# Editing an antibody Fv against a glutaredoxin-like domain

The binder covered a stretch of β-sheet and a neighboring helix on a glutaredoxin-like domain from Thermoleophilaceae, a hydrophobic surface bordered by charged residues. All structures and binding effects here were computed, and none was tested experimentally.

Target: MTGEELVFVGKAGCHLCLERAEWVRAAARSRGLRLVELDASLDPALERLYGRRVPVLLHRERVLAELDFGPDELASALDRLIA

Starting Fv: VH: QVQLPESGPRLVKPSETLSLTCSVSGERINSILSLWTWIRQHPGKGLEWIGNILFEGYTDYSPSLKTRLTISIDTSKNQFYLRLNSATAADTAVYYCARLDRRSFPDIATYIHISVWGQGTTVTVSS VL: DIVMTQSPLSLPVTPGEPASISCRSSQSLLRSNGYNSLDWYLQKPGQSPQLLIYLASYRDSGVPDRFSGSGSGTYFTLKISRVEAEDVGVYYCMQNFRSPYTFGQGTKVEIK

Predicted structure:
């Protein structure tokens, strides 16, 4: 269970985050992947680690996609994960 | 099943350093979803949050203990540690290690709660 | 720091009867998303604490439905609709709205 899900980190006021969160939700759902969404704006540890790097998508603490990634980049990263 | 046994000396002399180890079993300590936590319970009294650490080393300490407190982590040993300098009788307590989990509840970005507690170890500060 | 105040501190109960514990916070625990960052824990005799209720009103997995939580902002209540002998112990509310995380003083529930 723990360590098997995707983790998406965003924060309030991040214009790249809202649209990418929607893409990640849809892409994860369509592939049957579990997703946990975190908000760095209310979490000092996440703000320190990722606050200047949001949005970021992680699996097992490795970055799959970050910042201004596009839909094709996301789809490729997730397809490689489940291949 | 996750277990969090505490270990360390049960008797500490005043002015010495109180040192405890939490050995995490059943999962890897290096998870962004978990804050590794120390909590204590004074005799006949309630619970007090001491502080927590993220696996990358970020710490958050209770202001009342901050000047004497160090929490550290060793991900290779799957352990985290409590060090409380200049111990006094007021530090006599049952000490718990615990896991605070970040959860994404539907419509909630992030919140935390204590999901796993160790069994506790009594530390007495006395001459 | 957010101060958490519980009442009563001691609550003798008769099995089969209801029990109610209140918890007040010195600041609102209501987040902008509408959820209250308030948990309830039970420490049974000789055991470590265990989670009962999170976000003020949601029961943790395996918690009997005789336990219910309610409240918002600065005032919260834990109710046991029909107390059973296994429900004895010390009940704590805890705020996880802002560090340092703080507990109420505890309410000792005991038979008679």
């Amino acid at each position: 269970m723990t360590g098997e899900e995707l983790v998406f980190v965003g924060k309030a006021g991040c214009h790249l985050c809202l649209e990418r969160a929607e893409w990640v939700r849809a892409a994860a759902r369509s592939r049957g992947l579990r997703l946990v969404e975190l908000d760095a704006s209310l979490d000092p540890a996440l703000e320190r680690l990722y606050g200047r790097r949001v949005p970021v998508l992680l699996h097992r603490e490795r970055v799959l996609a970050e910042l201004d990634f596009g839909p094709d980049e996301l789809a490729s990263a997730l397809d490689r994960l489940i291949a | 099943q996750v277990q969090l046994p505490e270990s360390g000396p049960r008797l500490v002399k005043p002015s010495e350093t109180l040192s405890l180890t939490c050995s995490v079993s059943g999962e890897r300590i290096n998870s962004i979803l978990s804050l590794w936590t120390w909590i204590r319970q004074h005799p006949g009294k309630g619970l007090e949050w001491i502080g927590n650490i993220l696996f990358e080393g970020y710490t958050d300490y209770s202001p009342s203990l901050k000047t004497r407190l160090t929490i550290s982590i060793d991900t290779s040993k799957n352990q985290f540690y409590l060090r409380l300098n200049s111990a006094t009788a007021a530090d006599t307590a049952v000490y718990y290690c615990a896991r605070l989990d970040r959860r994404s509840f539907p419509d909630i970005a992030t919140y935390i709660h204590i999901s796993v507690w160790g069994q506790g170890t009594t530390v007495t500060v006395s001459s | 720091d957010i101060v958490m105040t519980q009442s009563p501190l001691s609550l003798p109960v008769t099995p089969g009867e209801p029990a109610s514990i209140s918890c007040r916070s010195s600041q609102s625990l209501l987040r902008s998303n509408g959820y209250n960052s308030l948990d309830w824990y039970l420490q049974k005799p000789g055991q470590s604490p265990q989670l009962l209720i999170y976000l003020a009103s949601y029961r943790d997995s395996g918690v009997p439905d005789r336990f219910s939580g309610s409240g918002s902002g600065t005032y919260f209540t834990l109710k046991i609709s029909r107390v059973e002998a296994e429900d004895v112990g010390v009940y704590y509310c805890m705020q996880n709205f802002r560090s340092p995380y703080t507990f109420g003083q505890g309410t000792k529930v005991e038979i008679k």

Numbering runs sequentially along each chain. Initially, VH I32 and L33 covered target V7, L38, L46 and Y50, while CDR-H2 lay along the target helix from P44 to L49. CDR-H3 hydrogen-bonded to the backbone of target E37 and D39 and formed a salt bridge with D43.

## Round 1: VH Y58G + A109S

VH Y58G + A109S was predicted to be unfavorable for binding. Glycine removed the CDR-H2 ring that had rested on target P44, A45 and R48, and the binder shifted. New hydrogen bonds, including one from VH S109 to the target E37 backbone, apparently did not compensate.

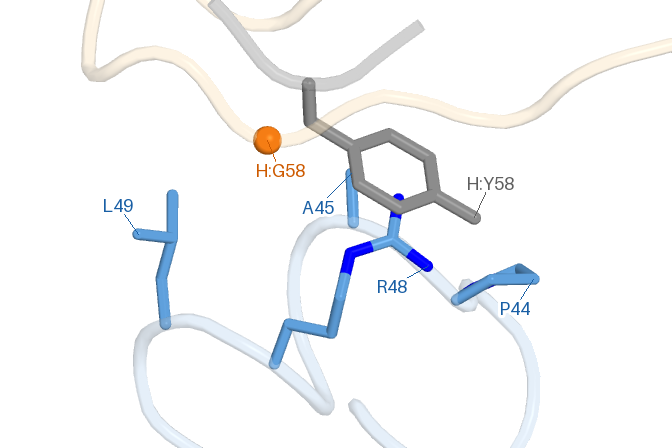
VH Y58G beside target P44, A45, R48 and L49, with the old side chain gray, the new one orange and target residues blue. Throughout, dashed lines are the polar contacts of just the one model drawn; only those that persist from model to model count as bonds in the text.

## Round 2: VH A109G + T110Y

Versus the starting design, VH A109G + T110Y was modeled as an equally good binder. In CDR-H3, tyrosine traded threonine's hydrogen bond to the target D39 backbone for one to D43, plus packing against L38, D39 and L42. Glycine surrendered only glancing contacts. The exchange seemed even, and the starting design was kept.

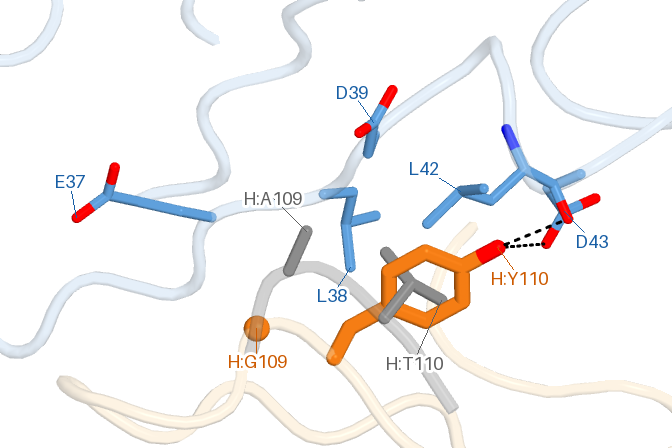
VH A109G + T110Y near target E37, L38, D39, L42 and D43.

## Round 3: VH L54Y + E56Y

On this prediction, VH L54Y + E56Y made binding weaker. Both original CDR-H2 residues had leaned on target L49. Two tyrosines may have crowded that spot, but the variant could not be placed reliably enough to tell.

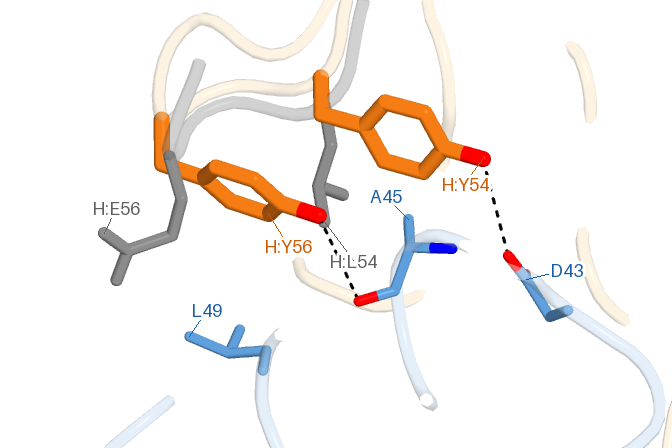
VH L54Y + E56Y near target D43, A45 and L49.

## Round 4: VH F55R + I108G

Computed affinity following VH F55R + I108G turned out far lower. VH F55 had lain against target E61, while I108 in CDR-H3 had no lasting partner. Arginine could in principle pair with that glutamate, but no dependable complex emerged.

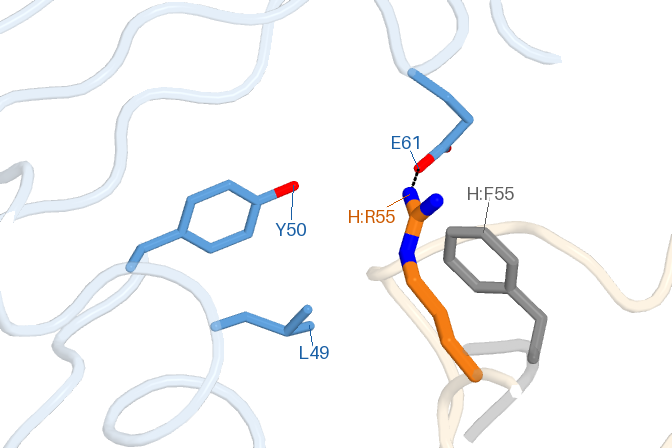
VH F55R near target L49, Y50 and E61.

## Round 5: VH L33W + F55K

The VH L33W + F55K variant lost much of its predicted affinity, and its placement was uncertain. Tryptophan may have been too bulky where the CDR-H1 leucine had met target V7 and L38. Again, a positive charge replacing the VH F55 ring accompanied a large loss.

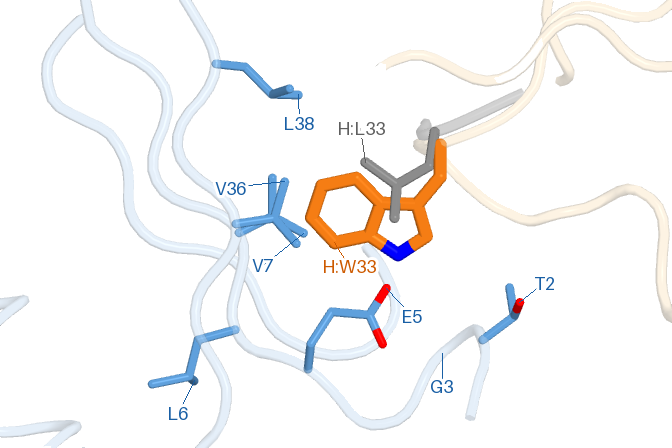
VH L33W, overlaid on the earlier pose, near target E5, V7, V36 and L38.

## Round 6: VH I32R + S104T

The sequence containing VH I32R + S104T was predicted to bind far more loosely, with no trustworthy geometry. Arginine probably suited the hydrophobic target V7, L46 and Y50 poorly. Whether threonine preserved the serine's hydrogen bond to the target E37 backbone was unknown.

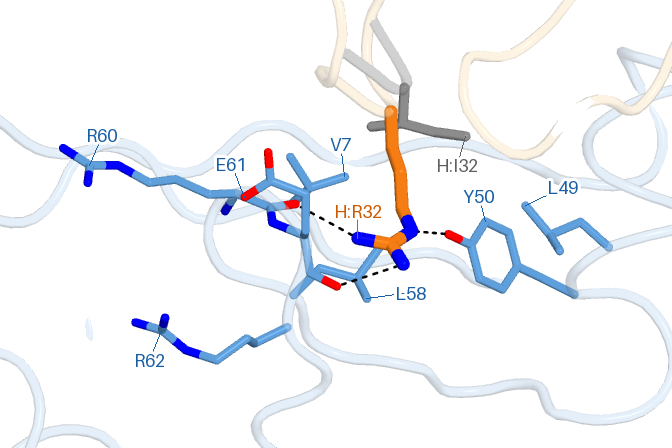
VH I32R near target V7, Y50, L58 and E61.

## Round 7: VH R102Y + D107R

VH R102Y + D107R was computed to be favorable. In CDR-H3, Y102 replaced the salt bridge to target D43 with a hydrogen bond and still covered L38 and L46. Where aspartate had made no stable contact, VH R107 formed a salt bridge with target E37, despite lying against the positive target R25. Either edit could have supplied the gain.

Meanwhile, the backbone hydrogen bond to target E61 passed from VH I32 to N30, and CDR-H2 lost some helix packing. This became the best design so far.

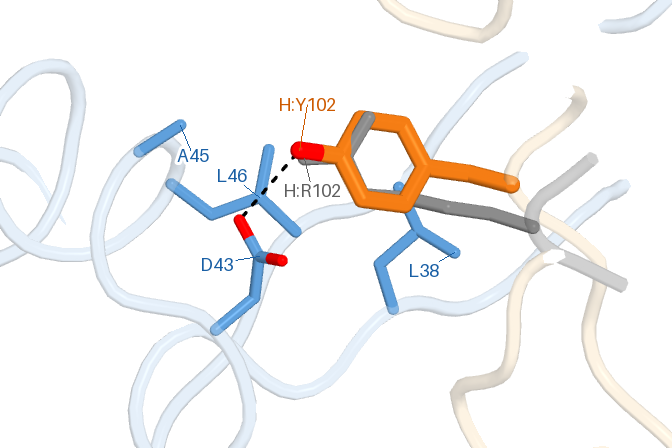
VH R102Y near target L38, D43, A45 and L46.

## Round 8: VH E56D + A109G

Versus the best design so far, VH E56D + A109G was predicted to be the weaker binder. The shorter aspartate touched target L49 instead of hydrogen-bonding to Y50. VH position 109 had no regular contact either way, but R107 lost its salt bridge to target E37, perhaps because glycine loosened the loop.

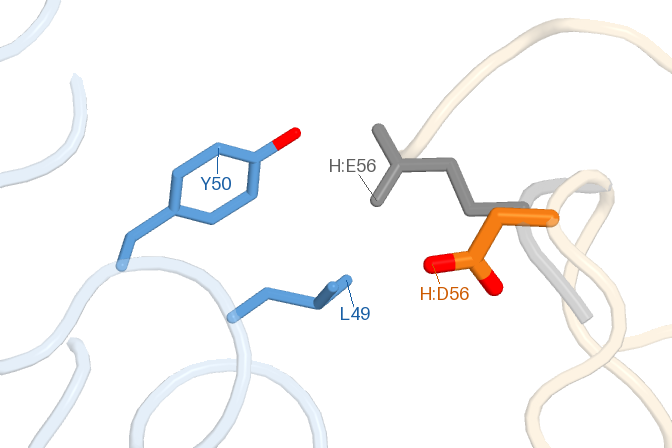
VH E56D near target L49 and Y50.

## Round 9: VH N30S + R103S

In the model, VH N30S + R103S weakened binding. The CDR-H1 asparagine had hydrogen-bonded to target R60 and E61. Serine held only E61, without the backbone pairing. That seemed the likelier cause, since VH position 103 merely grazed target L38 before and after.

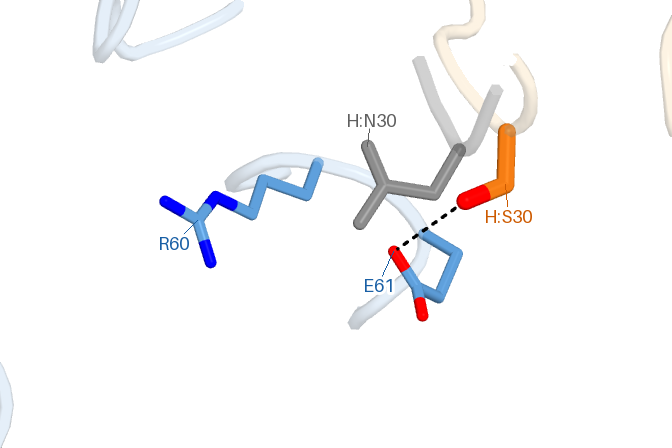
VH N30S near target R60 and E61.

## Round 10: VH I32M + VL R31I

Predicted affinity after VH I32M + VL R31I fell sharply, leaving no reliable arrangement. VL R31 had only brushed target L42, so suspicion fell on VH I32, whose branched shape may have fitted target V7 and Y50 better than flexible methionine.

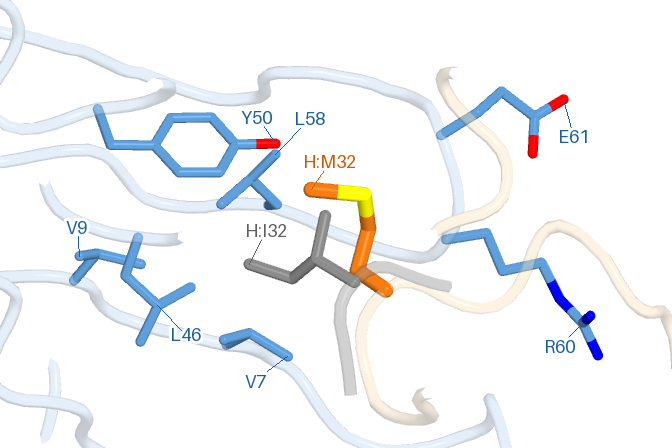
VH I32M, overlaid on the earlier pose, near target V7, L46 and Y50.

## Round 11: VH N30T + I32S

The VH N30T + I32S variant suffered a large loss of computed affinity, and its contacts were unresolved. Small, polar serine presumably left target V7 and Y50 poorly covered, while threonine may have disturbed the bonds to target R60 and E61.

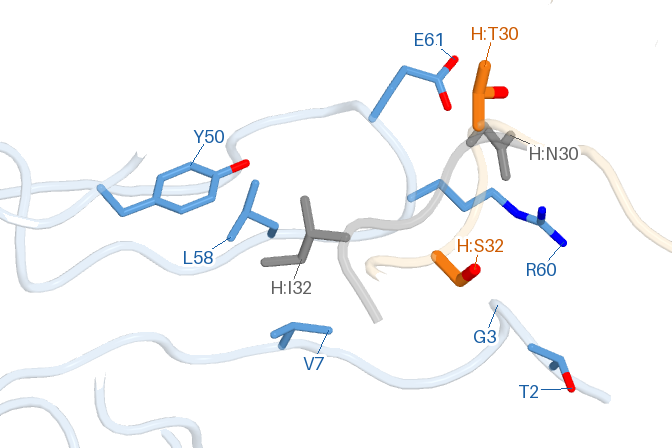
VH N30T + I32S, overlaid on the earlier pose, near target V7, Y50, R60 and E61.

## Round 12: VH Y102T + VL R31Q

The sequence containing VH Y102T + VL R31Q bound much more loosely in the model and found no convincing position. Threonine probably lacked the reach to span target L38, D43 and L46. The VL edit, at the fringe near target L42, could also have contributed.

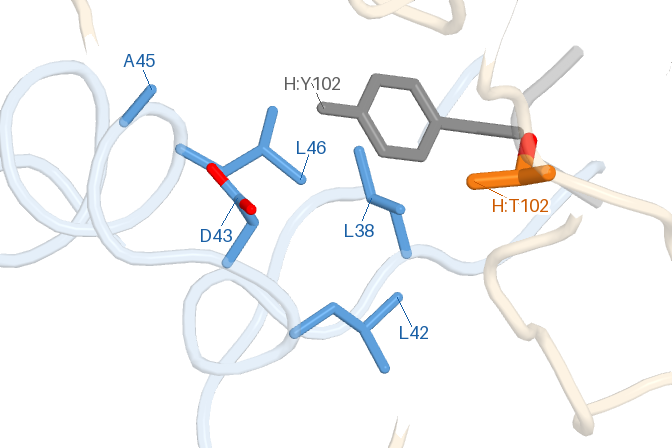
VH Y102T near target L38, D43 and L46.

## Round 13: VH I108F + T110N

The predicted effect of VH I108F + T110N was favorable. Isoleucine had only skimmed target L42, whereas phenylalanine settled against F8, E37 and L38 and paired its backbone with that of E37. Asparagine kept the hydrogen bond to the target D39 backbone and packed against L38, D39 and L42. CDR-H3 seemed to fit the strand more closely, and both edits were carried forward.

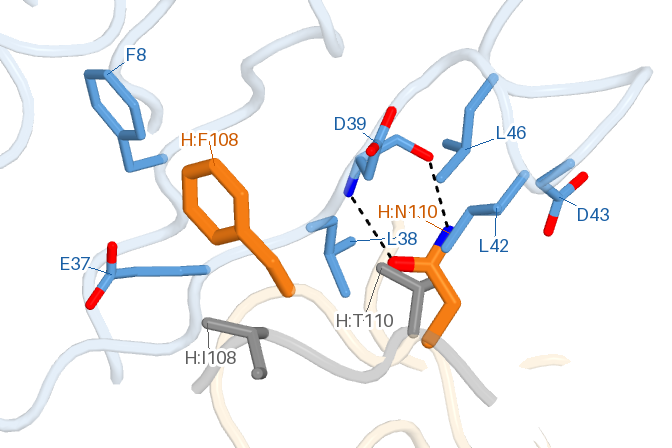
VH I108F + T110N near target F8, E37, L38, D39 and L42.

## Round 14: VH D101Q + N110Y

Against the best design so far, VH D101Q + N110Y was expected to be the weaker binder. Glutamine gained a hydrogen bond to target T2, but tyrosine retained only the L38 contact, and VH F108 lost its backbone bond to target E37. Tyrosine had been tolerated here in round 2, so any cost probably depended on the surrounding loop.

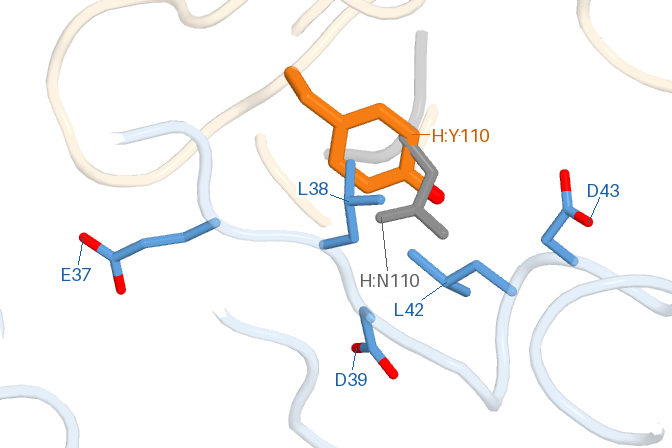
VH N110Y, with the old binder overlaid on the new pose, near target E37, L38, D39 and L42.

## Round 15: VH F108L + VL Y101F

On this prediction, VH F108L + VL Y101F made binding weaker. Leucine still met target E37 but lost F8, L38 and the backbone pairing. VL position 101 had no persistent target contact in either form, which pointed to the missing VH ring.

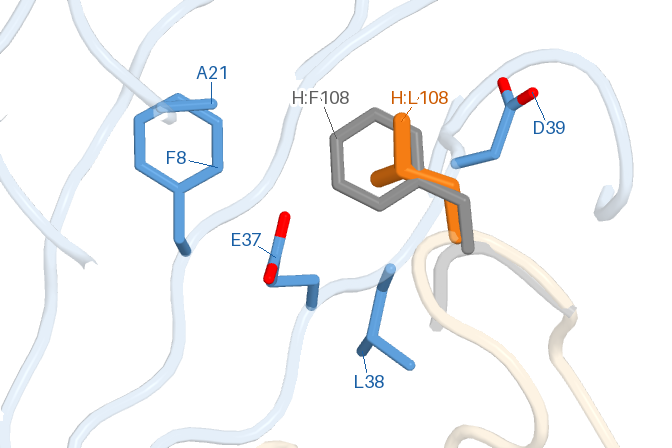
VH F108L near target F8, A21, E37 and L38.

## Round 16: VH S31N + N110R

Modeled affinity following VH S31N + N110R came out far lower, without a credible complex. VH S31 had scarcely reached target G3 and R60. The long arginine may not have fitted where asparagine had nestled against target L38, D39 and L42.

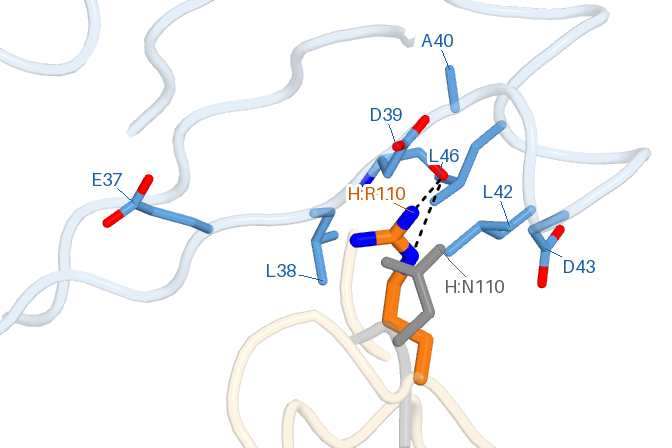
VH N110R near target L38, D39, L42 and D43.

## Round 17: VH L54F + A109S

The VH L54F + A109S variant gained predicted affinity. Phenylalanine covered target A45, L46 and L49, a helix face that leucine by then hardly reached. Serine, like alanine, only grazed target E37 and L42, making the ring the likelier contributor. VH E56 gained a salt bridge to target R48 and VH Y58 regained target P44, although some contacts with target R60 and E61 were lost. Both edits were kept.

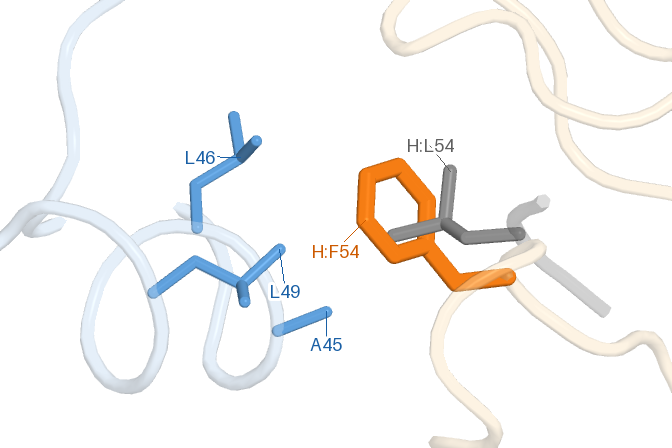
VH L54F near target A45, L46 and L49.

## The final design and what the target wants

The best design overall carried VH L54F + R102Y + D107R + I108F + A109S + T110N. It was predicted to bind far better than the start, with a confidently modeled interface.

Final Fv: VH: QVQLPESGPRLVKPSETLSLTCSVSGERINSILSLWTWIRQHPGKGLEWIGNIFFEGYTDYSPSLKTRLTISIDTSKNQFYLRLNSATAADTAVYYCARLDYRSFPRFSNYIHISVWGQGTTVTVSS VL: DIVMTQSPLSLPVTPGEPASISCRSSQSLLRSNGYNSLDWYLQKPGQSPQLLIYLASYRDSGVPDRFSGSGSGTYFTLKISRVEAEDVGVYYCMQNFRSPYTFGQGTKVEIK

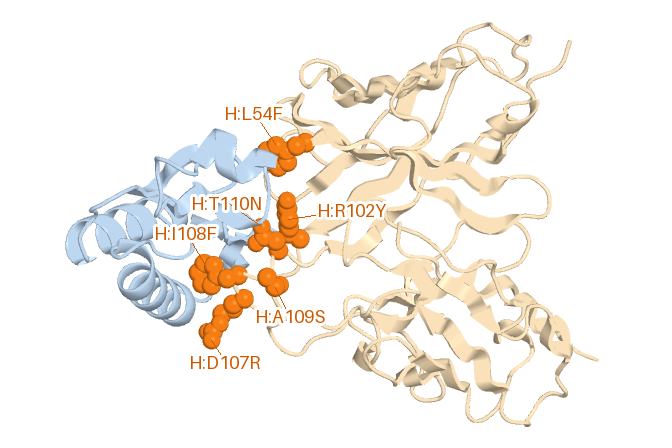
The final complex, with the target pale blue, the binder pale orange and changed side chains as orange spheres.

VH carried the interface, and because edits came in pairs, preferences at single positions remained inferences. The predictions favored branched, hydrophobic VH I32 and L33 over target V7, and aromatic VH F54 and Y58 along the helix. In CDR-H3 they favored Y102 spanning target L38 and D43, F108 against target F8 and the E37 backbone, and a compact, polar residue at 110 bonding to the target D39 backbone. At the rim, they favored VH N30, E56 and R107 as partners for target E61, R48 and E37, respectively.

The predictions argued against replacing VH I32, shrinking the rings at VH 58, 102 or 108, introducing tryptophan at VH 33 or tyrosines at both 54 and 56, and placing a positive charge at VH 55 or 110.